# Design review: a minibinder against MraZ

The target was the transcriptional regulator MraZ from Lactobacillus helveticus, and the starting design was a 73-residue, three-helix minibinder. Each swap's effect was inferred from a predicted complex, so structures and outcomes alike were computed, not measured.

Target sequence: MFMGEYHHNLDNKGRLIIPAKLRDQIENKMVFTRGMEGCIFGYSMEEWQKIEAKLAKLPLTKRNTRKFMRLFYSGAMESEFDKQGRVNFTSTLKAHAGLIKECVIIGVSDRIEIWAKERWDSFEEEANEDYDDIAENLDDIEL

Starting design: DEEFLRSLMEILKEWLAENVRDPENAERLLRAAEEFLREVFEFMGMSPERRSRVVEEMMRELRRYAEELLRSQ

Structure prediction before any mutation:
Amino acid sequence: MFMGEYHHNLDNKGRLIIPAKLRDQIENKMVFTRGMEGCIFGYSMEEWQKIEAKLAKLPLTKRNTRKFMRLFYSGAMESEFDKQGRVNFTSTLKAHAGLIKECVIIGVSDRIEIWAKERWDSFEEEANEDYDDIAENLDDIEL
Amino acid sequence: DEEFLRSLMEILKEWLAENVRDPENAERLLRAAEEFLREVFEFMGMSPERRSRVVEEMMRELRRYAEELLRSQ
Repeated sequence: MFMGEYHHNLDNKGRLIIPAKLRDQIENKMVFTRGMEGCIFGYSMEEWQKIEAKLAKLPLTKRNTRKFMRLFYSGAMESEFDKQGRVNFTSTLKAHAGLIKECVIIGVSDRIEIWAKERWDSFEEEANEDYDDIAENLDDIEL
Repeated sequence: DEEFLRSLMEILKEWLAENVRDPENAERLLRAAEEFLREVFEFMGMSPERRSRVVEEMMRELRRYAEELLRSQ
């Protein structure tokens, strides 16, 4: 189970340390994918296999399955950590997430998330605004 | 993200065209497609509000397409 918020910078070769507390739960491999909100998701091999099994339940023909898997995997990478626990993401994943220097790494139960610091701050700011709006609307409810 | 959704829609349309035979079968395929889309978009981290909207839009098009397939038979 992944938990916590960690702050690390990309090094001069564009590699990112994944915190040991997150890495200790897995066998030296992760699959990284695009997060639709503009971040990178990281999954253990075990969790990735569960996702693949769910996707295999759709009764696609072999051809459609191949096309979907090609589409689905095109944005993903399987990676081992180096001896220091670092990953070097593809340029495509770095561009998708806007990773330049400062990163925030979040454990979210069954995955980790890697965010550019400024995107994480903006994402939190938007979430807080939505929460405040909900609270104000509840206060307006008549009795 | 638009190119991913368009490509996914094309894959699902081809799948429907290969497997739709009658209205009951079409309904089962459409339900399976909806569950598949919700799982994929949840996995990819699409927000719940956006996911509901996008799934609804895609399912509307898939249903229209399935009806066309049934009429052409």

On binder helix 1, F4, S7, L8 and I11 covered target F68 and L71. Binder W15 lay against the target's L58–T61 loop, while binder E14 and E18 paired with target R63, and E14 also with K67. Helix 2 set F36 against target L55, L58 and F68, and F43 against target Y43, W48, I51 and F72. Binder M44 and target M36 shared a backbone hydrogen bond.

## The loop after helix 2 and its flanking helices

Round 1 tested S47R, and the verdict was a predicted gain. Serine had only grazed target E37. Arginine rested against target E37 and F123 and formed a salt bridge with E126, while its backbone hydrogen-bonded to E37. A long, positive side chain probably suited this acidic patch, although contacts also shifted along helices 1 and 2. S47R was carried forward.

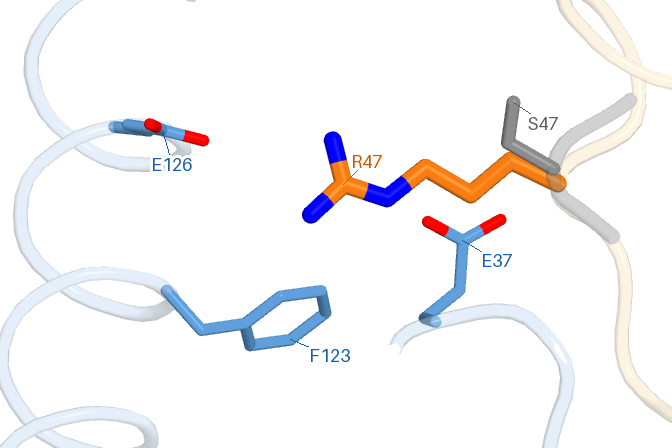
S47R beside target E37, F123 and E126, with the old side chain gray, the new one orange and target residues blue. In every panel, a dashed line is a polar contact in that particular model; the text follows the consensus of the predictions, so the two can differ.

In round 2, the E56R variant bound far worse than the running best, according to the prediction. Binder E56, on helix 3, had made no lasting target contact, and the variant could not be placed reliably, so contacts offered no explanation.

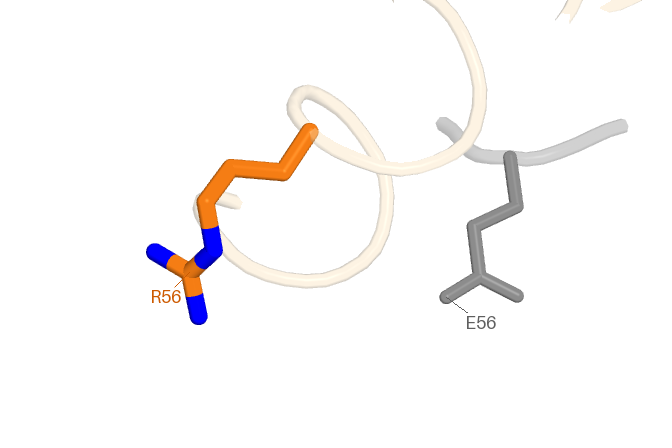
E56R overlaid on the earlier pose, with no target residue close enough to draw.

Once S52R was made in round 3, the binder was expected to grip far more loosely. This helix 3 position also lacked a steady partner, and the complex again became uncertain. The cause was unclear, and neither helix 3 arginine was kept.

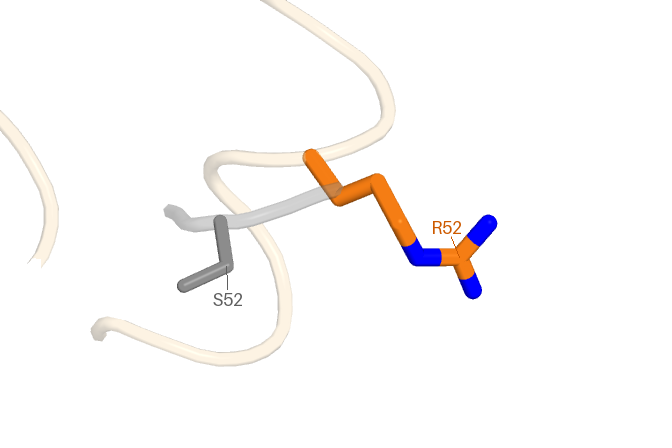
S52R overlaid on the earlier pose, with no target residue within drawing range.

Round 4 combined I11Q, M44A and G45S, and modelled binding trailed the running best by far. Binder I11 had touched target K67, F68 and L71, binder M44 had covered target M36 and F72, and the loop glycine had made only glancing contact. Removing two hydrophobic side chains plausibly hurt, but no dependable pose emerged and no single swap could be blamed.

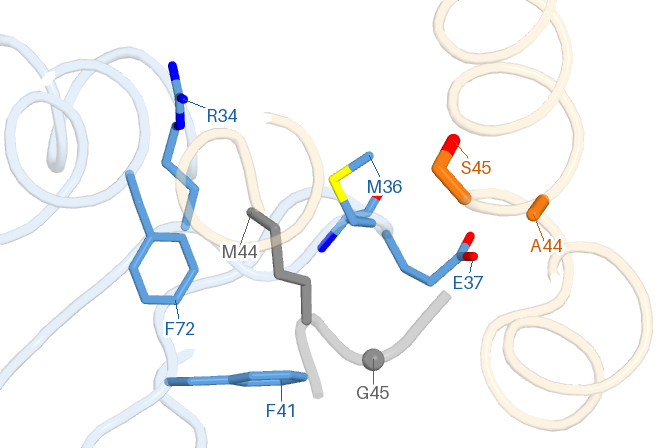
M44A and G45S overlaid on the earlier pose, near target R34, M36, E37, F41 and F72.

## The hydrophobic face and the outlying positions

Round 5's F43I mutant was predicted to bind far more avidly than the running best. Phenylalanine on helix 2 had pressed against target Y43, I51 and F72. Isoleucine met target I51 and L55 and preserved the backbone hydrogen bond to target Y43. The smaller, branched side chain may have fitted these aliphatic neighbours better than a ring did. F43I was carried forward.

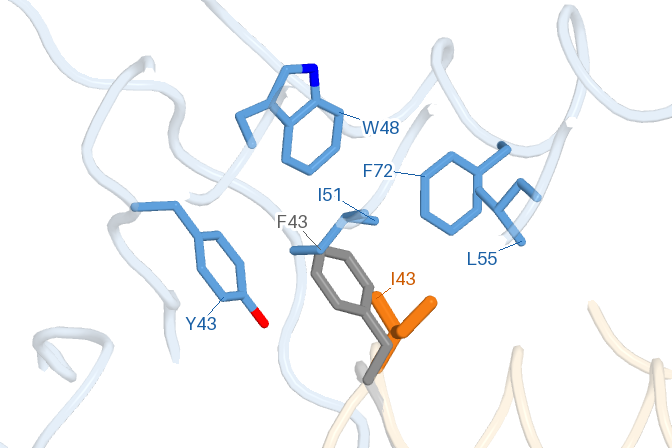
F43I among target Y43, W48, I51, L55 and F72.

With S7Q, W15Y and E34R in round 6, predicted affinity went up. Binder position 7 stayed on target L71. Binder Y15 kept tryptophan's contacts with target L60 and N64 but exchanged P59 for T61, while binder position 34 remained without a steady partner. Binder L12, E35 and V40 also gained contacts with target L60, P59 and L58, respectively. Closer seating on this loop may explain the gain, though no swap was isolated. All three were carried forward.

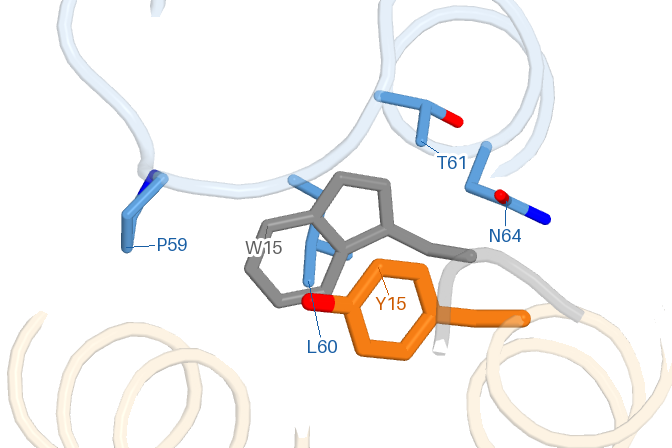
W15Y against target P59, L60, T61 and N64.

Round 7 tested L5I, S52R and E56R, and the verdict was a large predicted loss. None of these positions held the target before or after, yet binder E35 and V40 lost their new loop contacts. Both arginines had fared badly alone, making them likelier culprits than L5I.

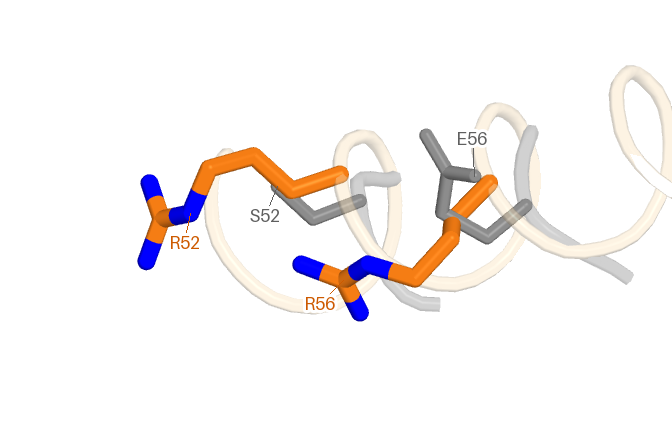
S52R and E56R, with no target residue near enough to show.

According to the prediction, round 8's E49A variant bound about as well as the running best. Neither side chain at this helix 3 position engaged the target, consistent with a neutral result. The binder retained E49.

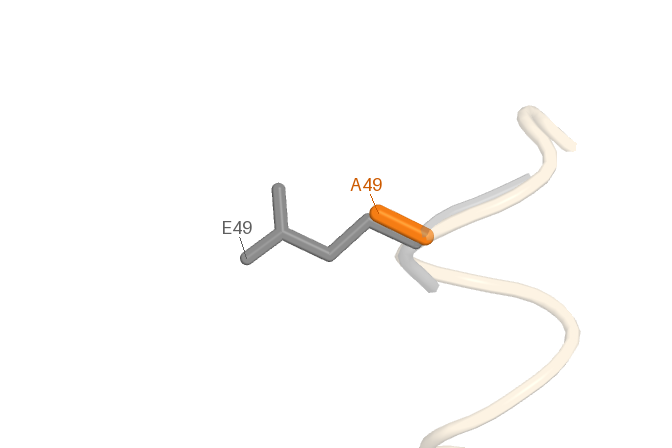
E49A, with no target residue close enough to draw.

## The rim near target L71 and P59

With Q7W in round 9, the binder was expected to hold the target more loosely. Tryptophan lay on target L71, as glutamine and serine had, so its extra bulk found no new partner. The contacts did not explain the loss, and the glutamine stayed.

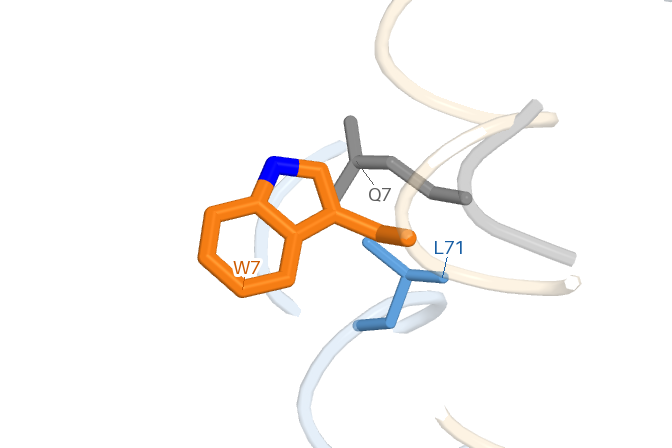
Q7W beside target L71.

In round 10, computed binding by the A32V variant resembled that of the running best. Alanine on helix 2 had only brushed target P59 and L60. Valine made fuller contact with P59, apparently to no benefit, and was not adopted.

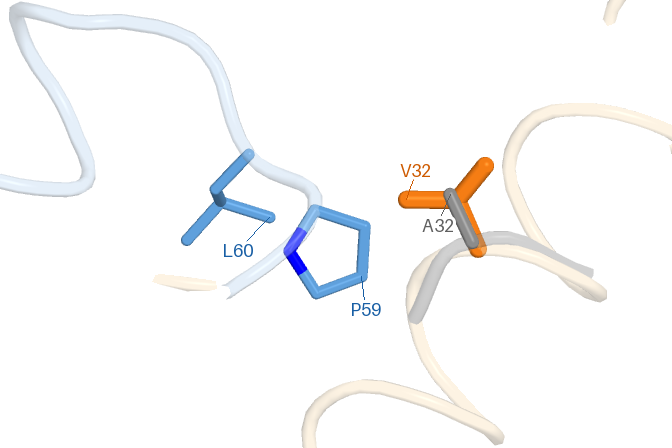
A32V beside target P59 and L60.

Round 11's A32L mutant was predicted to bind less avidly. Leucine, like valine, reached target P59. Since alanine and valine had performed alike, the space beside this loop may have accommodated only a modest side chain.

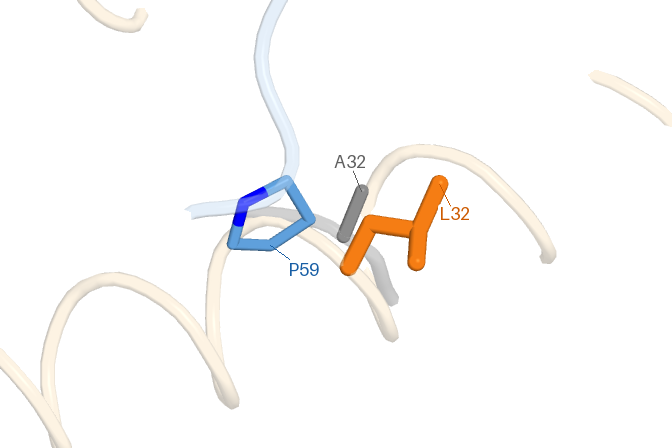
A32L beside target P59.

## The charged patches and their neighbours

For R50L in round 12, predicted affinity went down. Binder R50, on helix 3, had formed a salt bridge with target E37 and a hydrogen bond to the backbone of target M36. A leucine side chain could make neither and instead touched target L138. Binder R47 also lost its bridge to target E126, suggesting that the two arginines worked as a network.

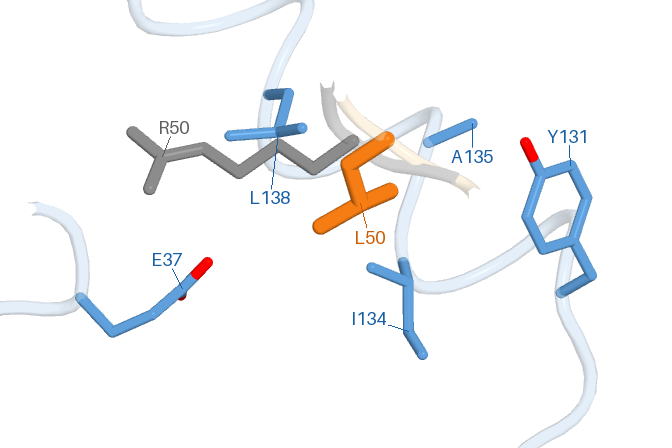
R50L with the old binder overlaid on the new pose, near target E37, Y131, I134, A135 and L138.

Round 13 brought L8I, V40T and R50I, and modelled binding fell far behind the running best. Binder I8 added target L71 to its F68 contact, while the more polar binder T40 kept target F68 but lost L58. Binder I50 scarcely reached the target, and binder R47 lost its hydrogen bond to target E37 and its bridge to E126. This echoed round 12, although the other two swaps could have contributed.

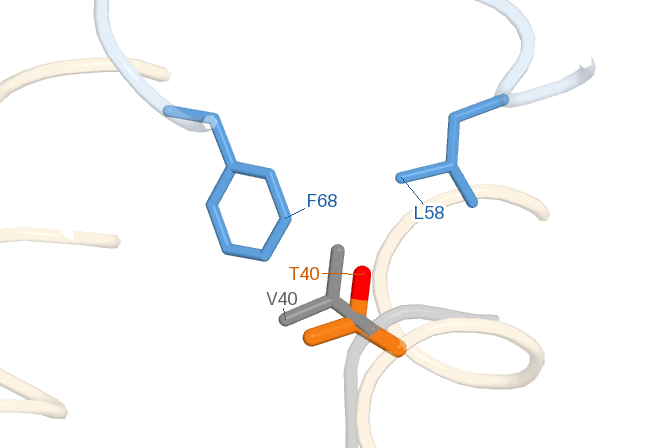
V40T beside target L58 and F68.

Round 14 tested E14D, Y15F and E27R, and the computed verdict was neutral. The shorter binder D14 kept the salt bridge to target K67 but lost R63, while binder E18 gained a bridge to target K67. Binder F15 matched tyrosine's contacts, hinting that the hydroxyl was dispensable, and binder position 27 stayed clear of the target. Offsetting effects remained possible, and none of the swaps was kept.

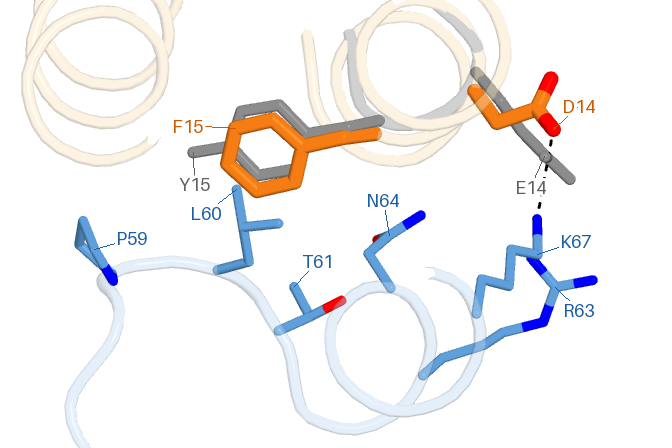
Y15F and E14D near target P59, L60, T61, R63, N64 and K67.

In round 15, the variant with Y15W, M46N and R47L bound far worse, according to the prediction. Binder W15 kept tyrosine's partners. Binder N46 left target M36 for E37, F41, W115 and F123, and hydrogen-bonded to target E113. Binder L47 retained only target F123, giving up the bridges to E37 and E126, and binder E35 and V40 slipped off the target loop. The new contacts seemingly could not repay these losses, though the swaps were not separated.

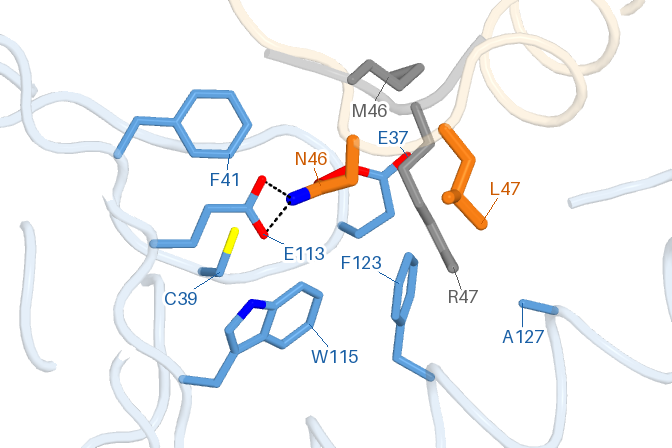
M46N and R47L with the old binder overlaid on the new pose, near target E37, F41, E113, W115 and F123.

Once E14K was made in round 16, the expected grip was looser than the running best's. Glutamate had paired with target R63 and K67, whereas lysine put a positive charge beside K67. Repulsion and the lost pairings probably outweighed a new bridge from binder E18 to target K67.

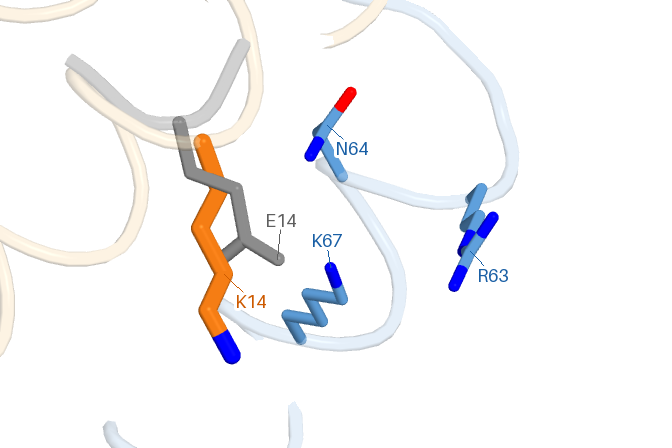
E14K near target R63, N64 and K67.

## The site between target L58 and F68

In round 17, modelled binding by the F36Y variant trailed the running best by a wide margin. Phenylalanine on helix 2 had nestled among target L58, P59, L60 and F68. Tyrosine lost P59, and binder V40 lost target L58. The added hydroxyl probably suited this nonpolar site poorly, despite hydrogen bonds gained elsewhere. The phenylalanine stayed.

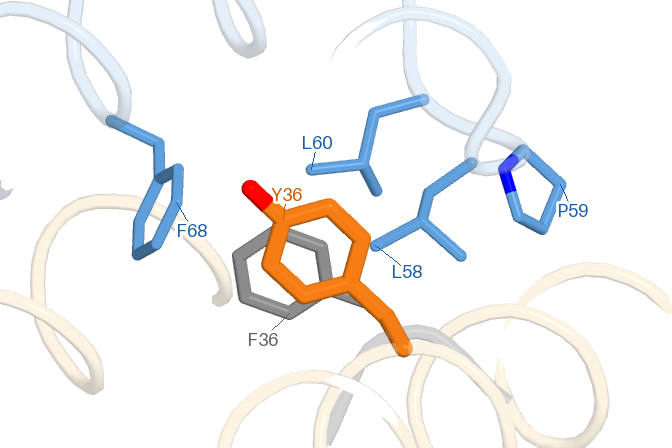
F36Y among target L58, P59, L60 and F68.

## The interface as a whole

The overall best was the round 6 design, carrying S7Q, W15Y, E34R, F43I and S47R. It was predicted to bind far better than the start, with a confidently modelled interface.

Final design: DEEFLRQLMEILKEYLAENVRDPENAERLLRAAREFLREVFEIMGMRPERRSRVVEEMMRELRRYAEELLRSQ

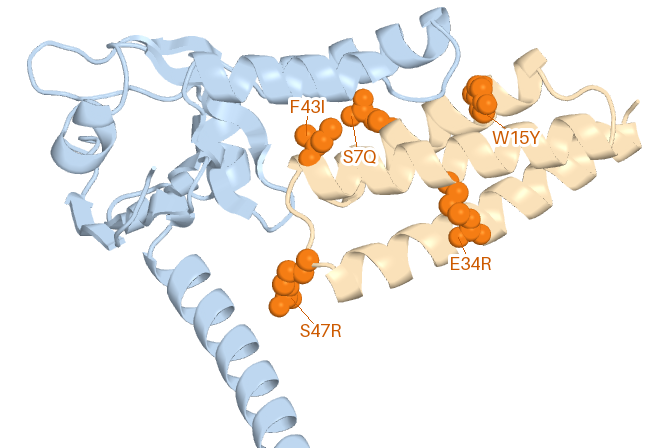
The final complex, with the target pale blue, the binder pale orange and side chains that differ from the start as orange spheres.

The predictions favored a hydrophobic core flanked by complementary charges. In the binder, F4, L8, I11, F36, V40 and M44 covered the target's nonpolar surface, with isoleucine preferred to phenylalanine at 43 and an aromatic ring at 15 against the target loop. Binder arginines at 47 and 50 suited the patch around target E37 and E126, while acidic residues at 14 and 18 suited target R63 and K67.

The predictions disfavored tyrosine at binder position 36, lysine at 14, tryptophan at 7, leucine at 32 and nonpolar replacements at 50. Combinations that removed binder I11 and M44, or R47, also fared badly. So did arginine at binder position 52 or 56, even though neither position had a steady partner on the target.